A phenylalanine on a helix near the start of the target chain offers its ring to the binder, beside a stretch of leucine and valine side chains edged by arginines. The target is an HTH LysR-type domain-containing protein from Rhizobium sullae, possibly just one domain of it, and the binder is a helical miniprotein of 92 residues.

Target sequence: MGDGSVDRFSSLQLFVRVVDHGSFTHVGRELGIGPPAANKQIAGLEAHVGTQFLSRTSRGLPPTNAGRELLAN

Starting binder: SPPLERKIRRMFREIERKLRELRRKFRAAAEEKDPKEKKRLRKQAFKIVEELSNIFLALMKILVRNGKKKFYRRFWSLLTLFVNIVEEGMSQ

Co-folded model of the target and the binder:
């Protein structure tokens, strides 16, 4: 029996705030999670959905085209 | 497909119902003076948070995998509202 409730909400929270602020590092700091843990949570969300929402670059995590489409309405 | 869209609409209705319940539960917890009862109410609120998180994740997968872009705005609005409610409830 895994405890998934905190992990699942935290992943959704992080996703919402990264989209709102555009800065993975800033939001990770605001939510009190380190960059490796934050990256893992978003990667888990992307694996669950089956698509990438954020690009992994040396300079940050900008949205992918799929991420922009989900958010653009 | 009409059957898939009917399922999506049912999931949105369930989310809206649980968000109202969650808001009420956090409000009741915030107003409660007895620490033991307040803790019990917060535990119930976080059970609703768990249920909502599961529904949002399942719905996100359905919408994205099936390209149901007409529902993206509503999904995003409700997800943002959910996060705001929980953050406010946690700050009490």

Every structure and outcome here is computed, not measured, with each effect judged by comparing predicted interfaces. Each mutant is made from the current lead, the best design so far, and compared with it.

## Mutant 1: positions 50 and 57

What happens on changing glutamate 50 to valine and leucine 57 to glycine? On the binder's second helix, Glu50 rests against the target's Ser5, while Leu57 touches its Arg8, Leu12 and His48.

The modelled interface deteriorates sharply, leaving no reliable pose. Glycine removes a packing side chain and tends to loosen helices, though either substitution could be responsible.

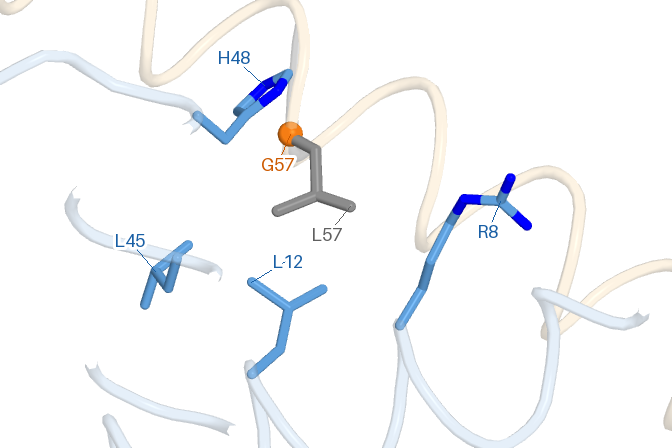
Leucine 57 to glycine, overlaid on the lead's pose near target Arg8, Leu12 and His48, with the old side chain gray, the new orange and the target blue. Only one of the repeated predictions is pictured each time, with dashes for its possible hydrogen bonds; some don't hold up in repeat predictions, and the text doesn't count them.

## Mutant 2: positions 56 and 72

How does the binder take phenylalanine 56 to lysine with tyrosine 72 to phenylalanine? Phe56 grazes the target's Leu12, and Tyr72, on the third helix, lies against its Glu69 and Leu70.

Predicted affinity is far lower, and the binder cannot be placed with confidence. A charge beside the greasy Leu12 may be costly, but the two effects are not separated.

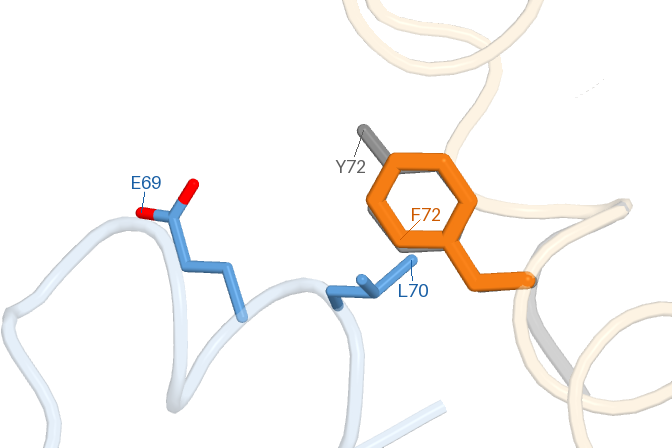
Tyrosine 72 to phenylalanine, overlaid on the lead's pose by target Glu69 and Leu70.

## Mutant 3: position 50

What does glutamate 50 to leucine do alone? The glutamate's only partner is the target's Ser5.

This mutant comes out far behind in the prediction, without a dependable pose. So modest a contact does not explain the loss, though this spot may prefer a polar side chain.

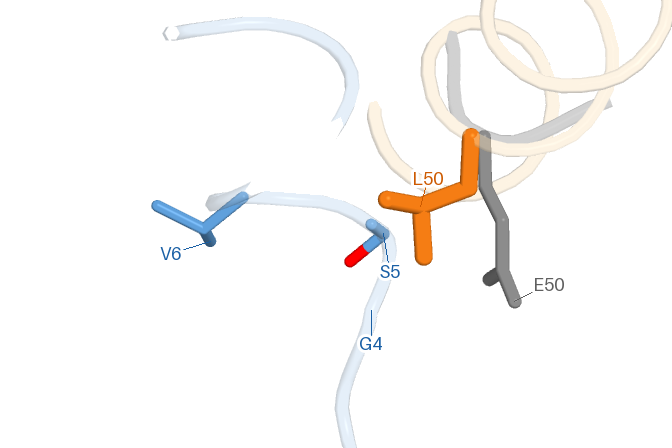
Glutamate 50 to leucine, overlaid on the lead's pose by target Gly4, Ser5 and Val6.

## Mutant 4: positions 60 and 82

What follows from methionine 60 to serine with phenylalanine 82 to tryptophan? Met60, on the second helix, sits among the target's Phe15, Leu45, Val49 and Phe53. Phe82, on the third, meets its Phe9.

The calculation strongly disfavors the pair and settles on no clear arrangement. Serine probably leaves the hydrophobic pocket unfilled, and tryptophan may also crowd Phe9.

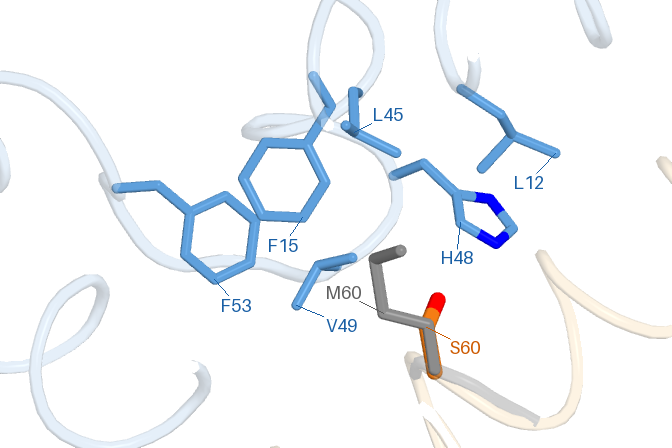
Methionine 60 to serine, overlaid on the lead's pose among target Phe15, Leu45, Val49 and Phe53.

## Mutant 5: positions 50 and 83

What about glutamate 50 to serine with valine 83 to leucine? Glu50 touches the target's Ser5, and Val83, on the third helix, contacts its Phe9, Gln13 and Val16.

The mutant is predicted to bind more weakly. Ser50 only brushes Ser5, and although Leu83 keeps valine's partners, the binder's Asn84 loses its hydrogen bond to the target's Arg17. The longer leucine may nudge its neighbor aside.

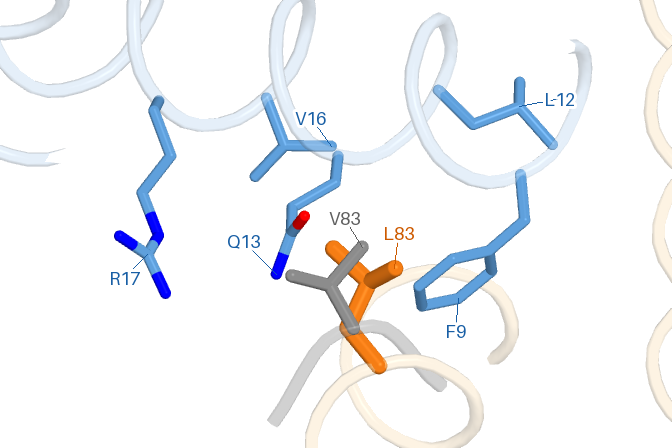
Valine 83 to leucine, with target Phe9, Gln13, Val16 and Arg17.

## Mutant 6: positions 54, 60 and 73

How do asparagine 54 to glutamate, methionine 60 to tyrosine and arginine 73 to histidine fare together? Asn54 hydrogen-bonds to the target's Arg8, Met60 occupies the pocket, and Arg73 leans on the target's Asn73.

Predicted affinity falls steeply, and no trustworthy pose emerges. Burying tyrosine's hydroxyl among nonpolar groups is one possible cause of several.

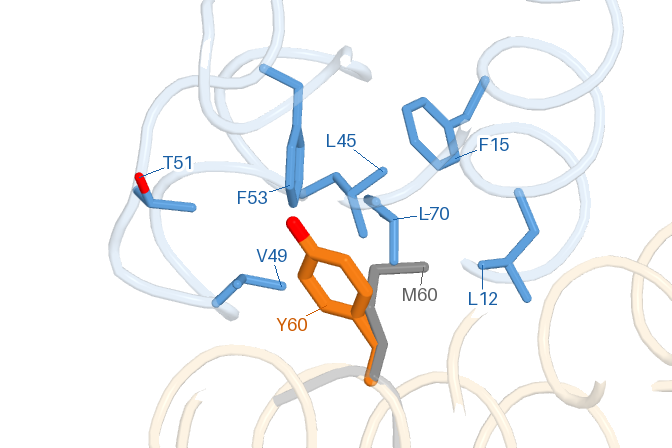
Methionine 60 to tyrosine, overlaid on the lead's pose near target Phe15, Leu45, Phe53 and Leu70.

## Mutant 7: positions 72 and 83

What comes of tyrosine 72 to phenylalanine with valine 83 to isoleucine? Tyr72 covers the target's Glu69 and Leu70, and Val83 its Phe9, Gln13 and Val16.

The prediction is essentially unchanged, so the lead stays. Phe72 retains Leu70 but lets go of Glu69, while Ile83 adds the target's Leu12, perhaps fitting because it branches like valine. Phe72 being tolerated here casts suspicion on Lys56 in mutant 2.

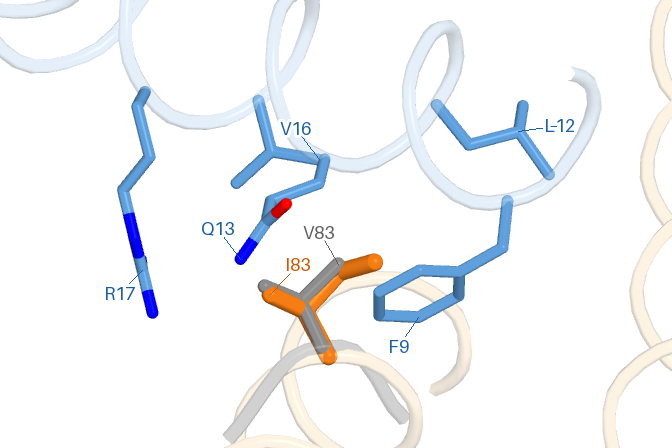
Valine 83 to isoleucine, with target Phe9, Leu12, Gln13 and Val16.

## Mutant 8: position 79

What is the effect of leucine 79 to phenylalanine? This third-helix leucine nestles against the target's Leu12, Phe15 and Val16.

The modelled interface deteriorates. Phe79 misses Phe15, and the binder's Ser53 loses touch with the target's Arg8, suggesting that the rigid ring fits poorly and shifts the binder.

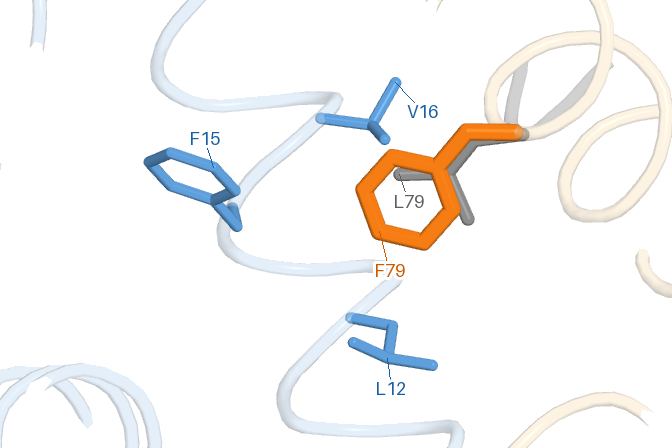
Leucine 79 to phenylalanine, with target Leu12, Phe15 and Val16.

## Mutant 9: position 82

And phenylalanine 82 to arginine, by itself? The binder's ring lies against the target's Phe9.

Much weaker binding is predicted, with the pose left uncertain. Arginine can stack on aromatic rings, but this position appears to need a nonpolar side chain.

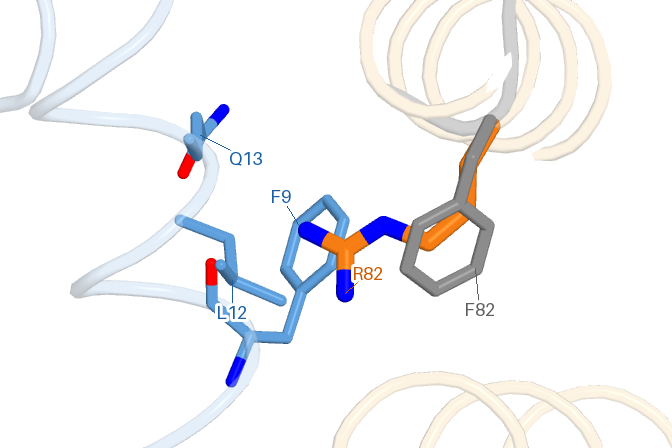
Phenylalanine 82 to arginine, overlaid on the lead's pose near target Phe9, Leu12 and Gln13.

## Mutant 10: positions 56, 60 and 69

What results from phenylalanine 56 to threonine, methionine 60 to lysine and lysine 69 to isoleucine? Phe56 skims the target's Leu12, Met60 sits in the pocket, and Lys69 forms a salt bridge with the target's Glu69.

The trio is heavily disfavored by the calculation, which finds no convincing complex. A buried charge at 60, a more polar 56 and the missing salt bridge could each contribute.

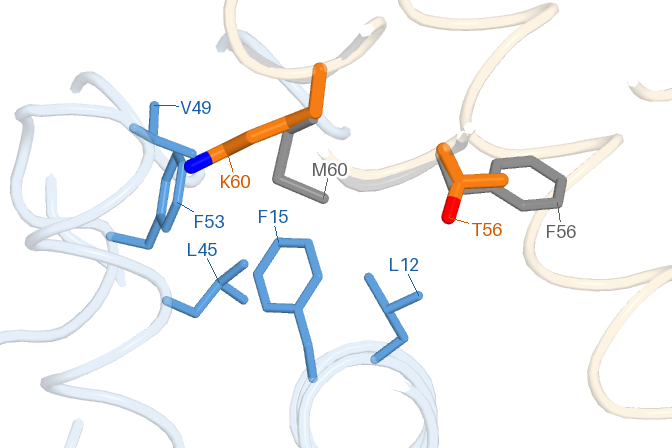
Methionine 60 to lysine and phenylalanine 56 to threonine, overlaid on the lead's pose near target Leu12, Phe15 and Phe53.

## Mutant 11: positions 73 and 82

Where do arginine 73 to serine and phenylalanine 82 to leucine take the design? Arg73 touches the target's Asn73, and Phe82 its Phe9.

Predicted affinity holds about level, and the lead is kept. Ser73 hydrogen-bonds to Asn73 and Leu82 still meets Phe9, so position 82 seems to need hydrophobic character more than a ring.

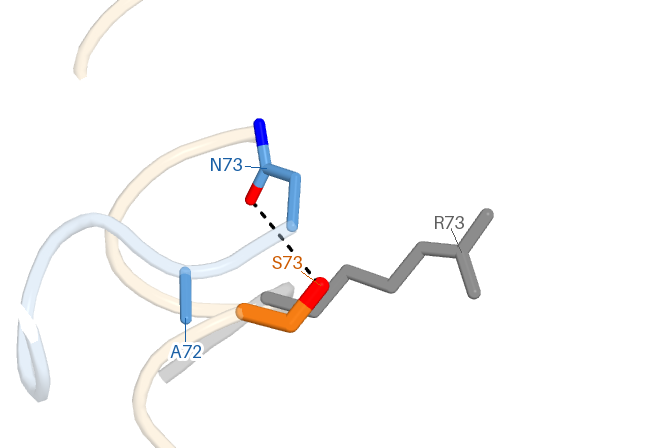
Arginine 73 to serine, beside target Ala72 and Asn73.

## Mutant 12: position 34

What does aspartate 34 to glycine change? Asp34 lies in a binder loop and makes no lasting contact with the target.

The mutant comes out ahead in the prediction and becomes the current lead. Gly34 is also out of reach, so contacts do not explain the gain; glycine may simply ease the turn.

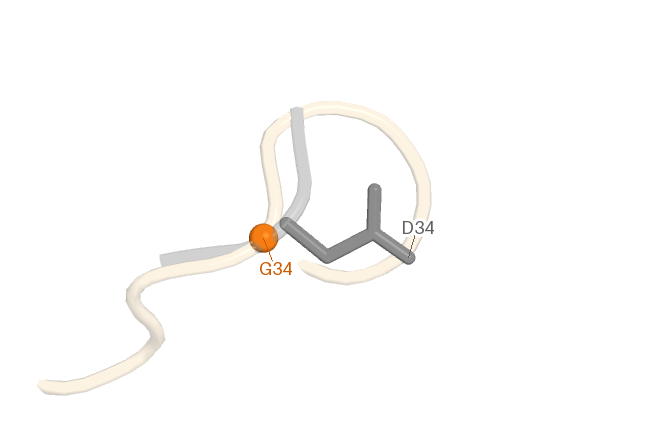
Aspartate 34 to glycine, with no target residue near enough to draw.

## Mutant 13: positions 60, 80 and 90

What happens with methionine 60 to tryptophan, threonine 80 to valine and methionine 90 to arginine? Met60 is in the pocket. On the third helix, Thr80 grazes the target's Val16 and Met90 has no steady partner.

The modelled interface improves, and all three substitutions carry forward. Trp60 keeps methionine's partners and extends to the target's Leu12 and Leu70. Arg90 reaches Phe9, while Val80 still only grazes Val16. The binder gives up hydrogen bonds from Leu57 to the target's His48 and from Arg65 to its Val49, plus Val64's contact with its Phe53. Fuller pocket packing may outweigh these losses, but no substitution is tested alone.

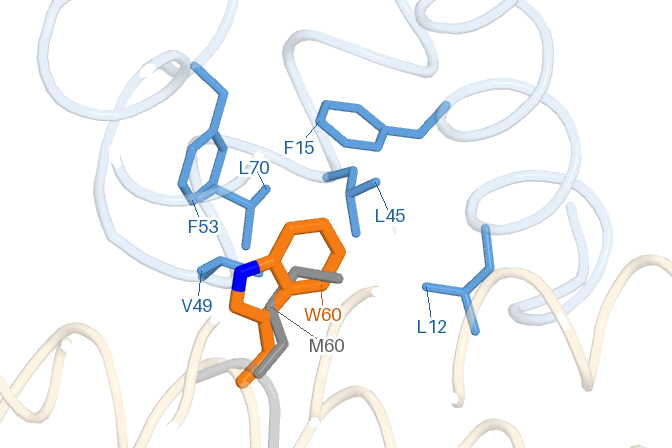
Methionine 60 to tryptophan, among target Leu12, Phe15, Leu45, Val49, Phe53 and Leu70.

## Mutant 14: positions 54 and 82

How does the current lead respond to asparagine 54 to arginine with phenylalanine 82 to glutamine? Asn54 hydrogen-bonds to the target's Arg8, and Phe82 adjoins its Phe9.

Predicted affinity is much lower, and confidence in the pose is lost. Arg54 may repel Arg8, and a polar residue at 82 echoes mutant 9.

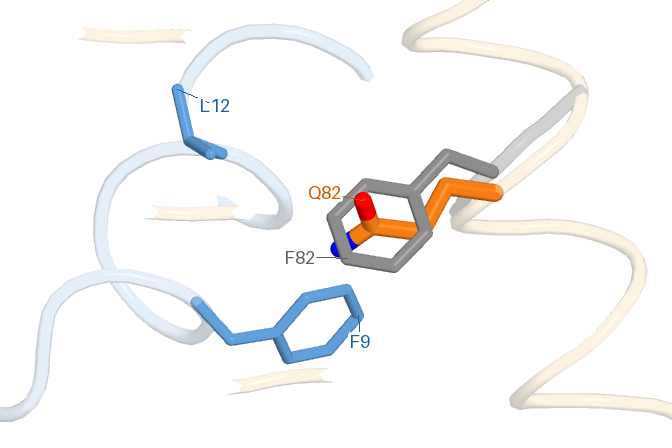
Phenylalanine 82 to glutamine, overlaid on the lead's pose by target Phe9 and Leu12.

## Mutant 15: positions 72 and 83

What about tyrosine 72 to methionine with valine 83 to tyrosine? Tyr72 rests on the target's Glu69 and Leu70, and Val83 on its Phe9, Gln13 and Val16.

The pair falls far behind in the prediction and yields no credible pose. Tyrosine is probably too bulky for position 83, though losing the ring at 72 may matter too.

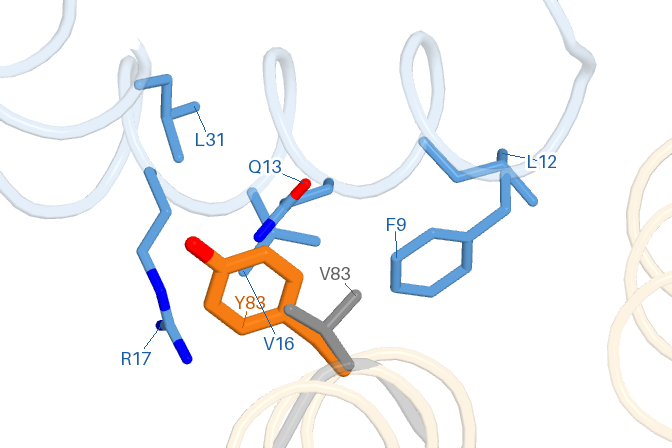
Valine 83 to tyrosine, overlaid on the lead's pose near target Phe9, Gln13, Val16 and Arg17.

## Mutant 16: positions 12 and 56

What follows from phenylalanine 12 to leucine with phenylalanine 56 to isoleucine? The binder's Phe12, on its first helix, has no steady target contact, and Phe56 just reaches the target's Leu12.

This mutant is predicted to bind more tightly and takes the lead. Ile56 now sits firmly against the target's Leu12, a plausible source of the gain. The binder's new Leu12 stays off the interface but could help internal packing.

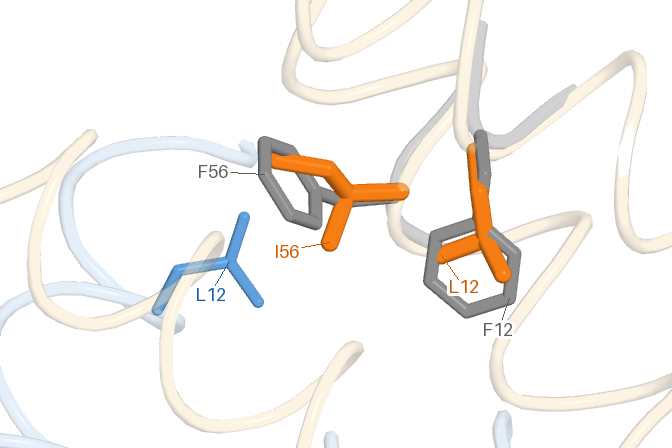
Phenylalanine 56 to isoleucine and phenylalanine 12 to leucine, with target Leu12.

## What the target wants

The best design is mutant 16, which carries Leu12, Gly34, Ile56, Trp60, Val80 and Arg90. Its modelled interface is confident, and its predicted affinity is far higher than the starting binder's.

Final binder: SPPLERKIRRMLREIERKLRELRRKFRAAAEEKGPKEKKRLRKQAFKIVEELSNIILALWKILVRNGKKKFYRRFWSLLVLFVNIVEEGRSQ

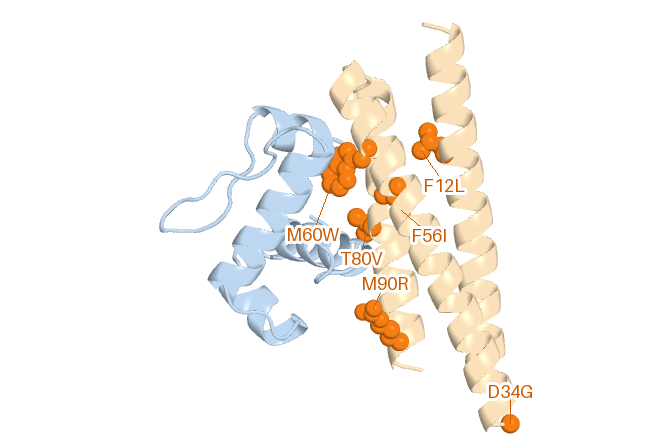
The final complex, with the target pale blue, the binder pale orange and the substituted side chains as orange spheres.

The predictions favor a hydrophobic face on the binder's second and third helices. Tryptophan at 60 fills the pocket around the target's Phe15, Leu45, Val49 and Phe53, and Trp76, never varied, covers the neighboring Val16, Val19 and Leu71. The target's Leu12 suits aliphatic side chains at binder positions 56, 57 and 79. Its Phe9 suits phenylalanine or leucine at 82 and valine or isoleucine at 83, with the binder's Val49, Val86 and Arg90 alongside. A ring at 72 covers the target's Leu70.

At the rim, the favored design keeps polar pairs: binder Asn54 with target Arg8, Lys69 with Glu69, and Asn84 and Glu87 with Arg17. It also keeps Glu50, every replacement of which appears in a disfavored mutant.

The calculations argue most directly against leucine at 50, phenylalanine at 79 and arginine at 82. On the weaker evidence of combined substitutions, they also discourage polar or charged residues at 56, serine, lysine or tyrosine at 60, glycine at 57, glutamine at 82, and leucine or tyrosine at 83.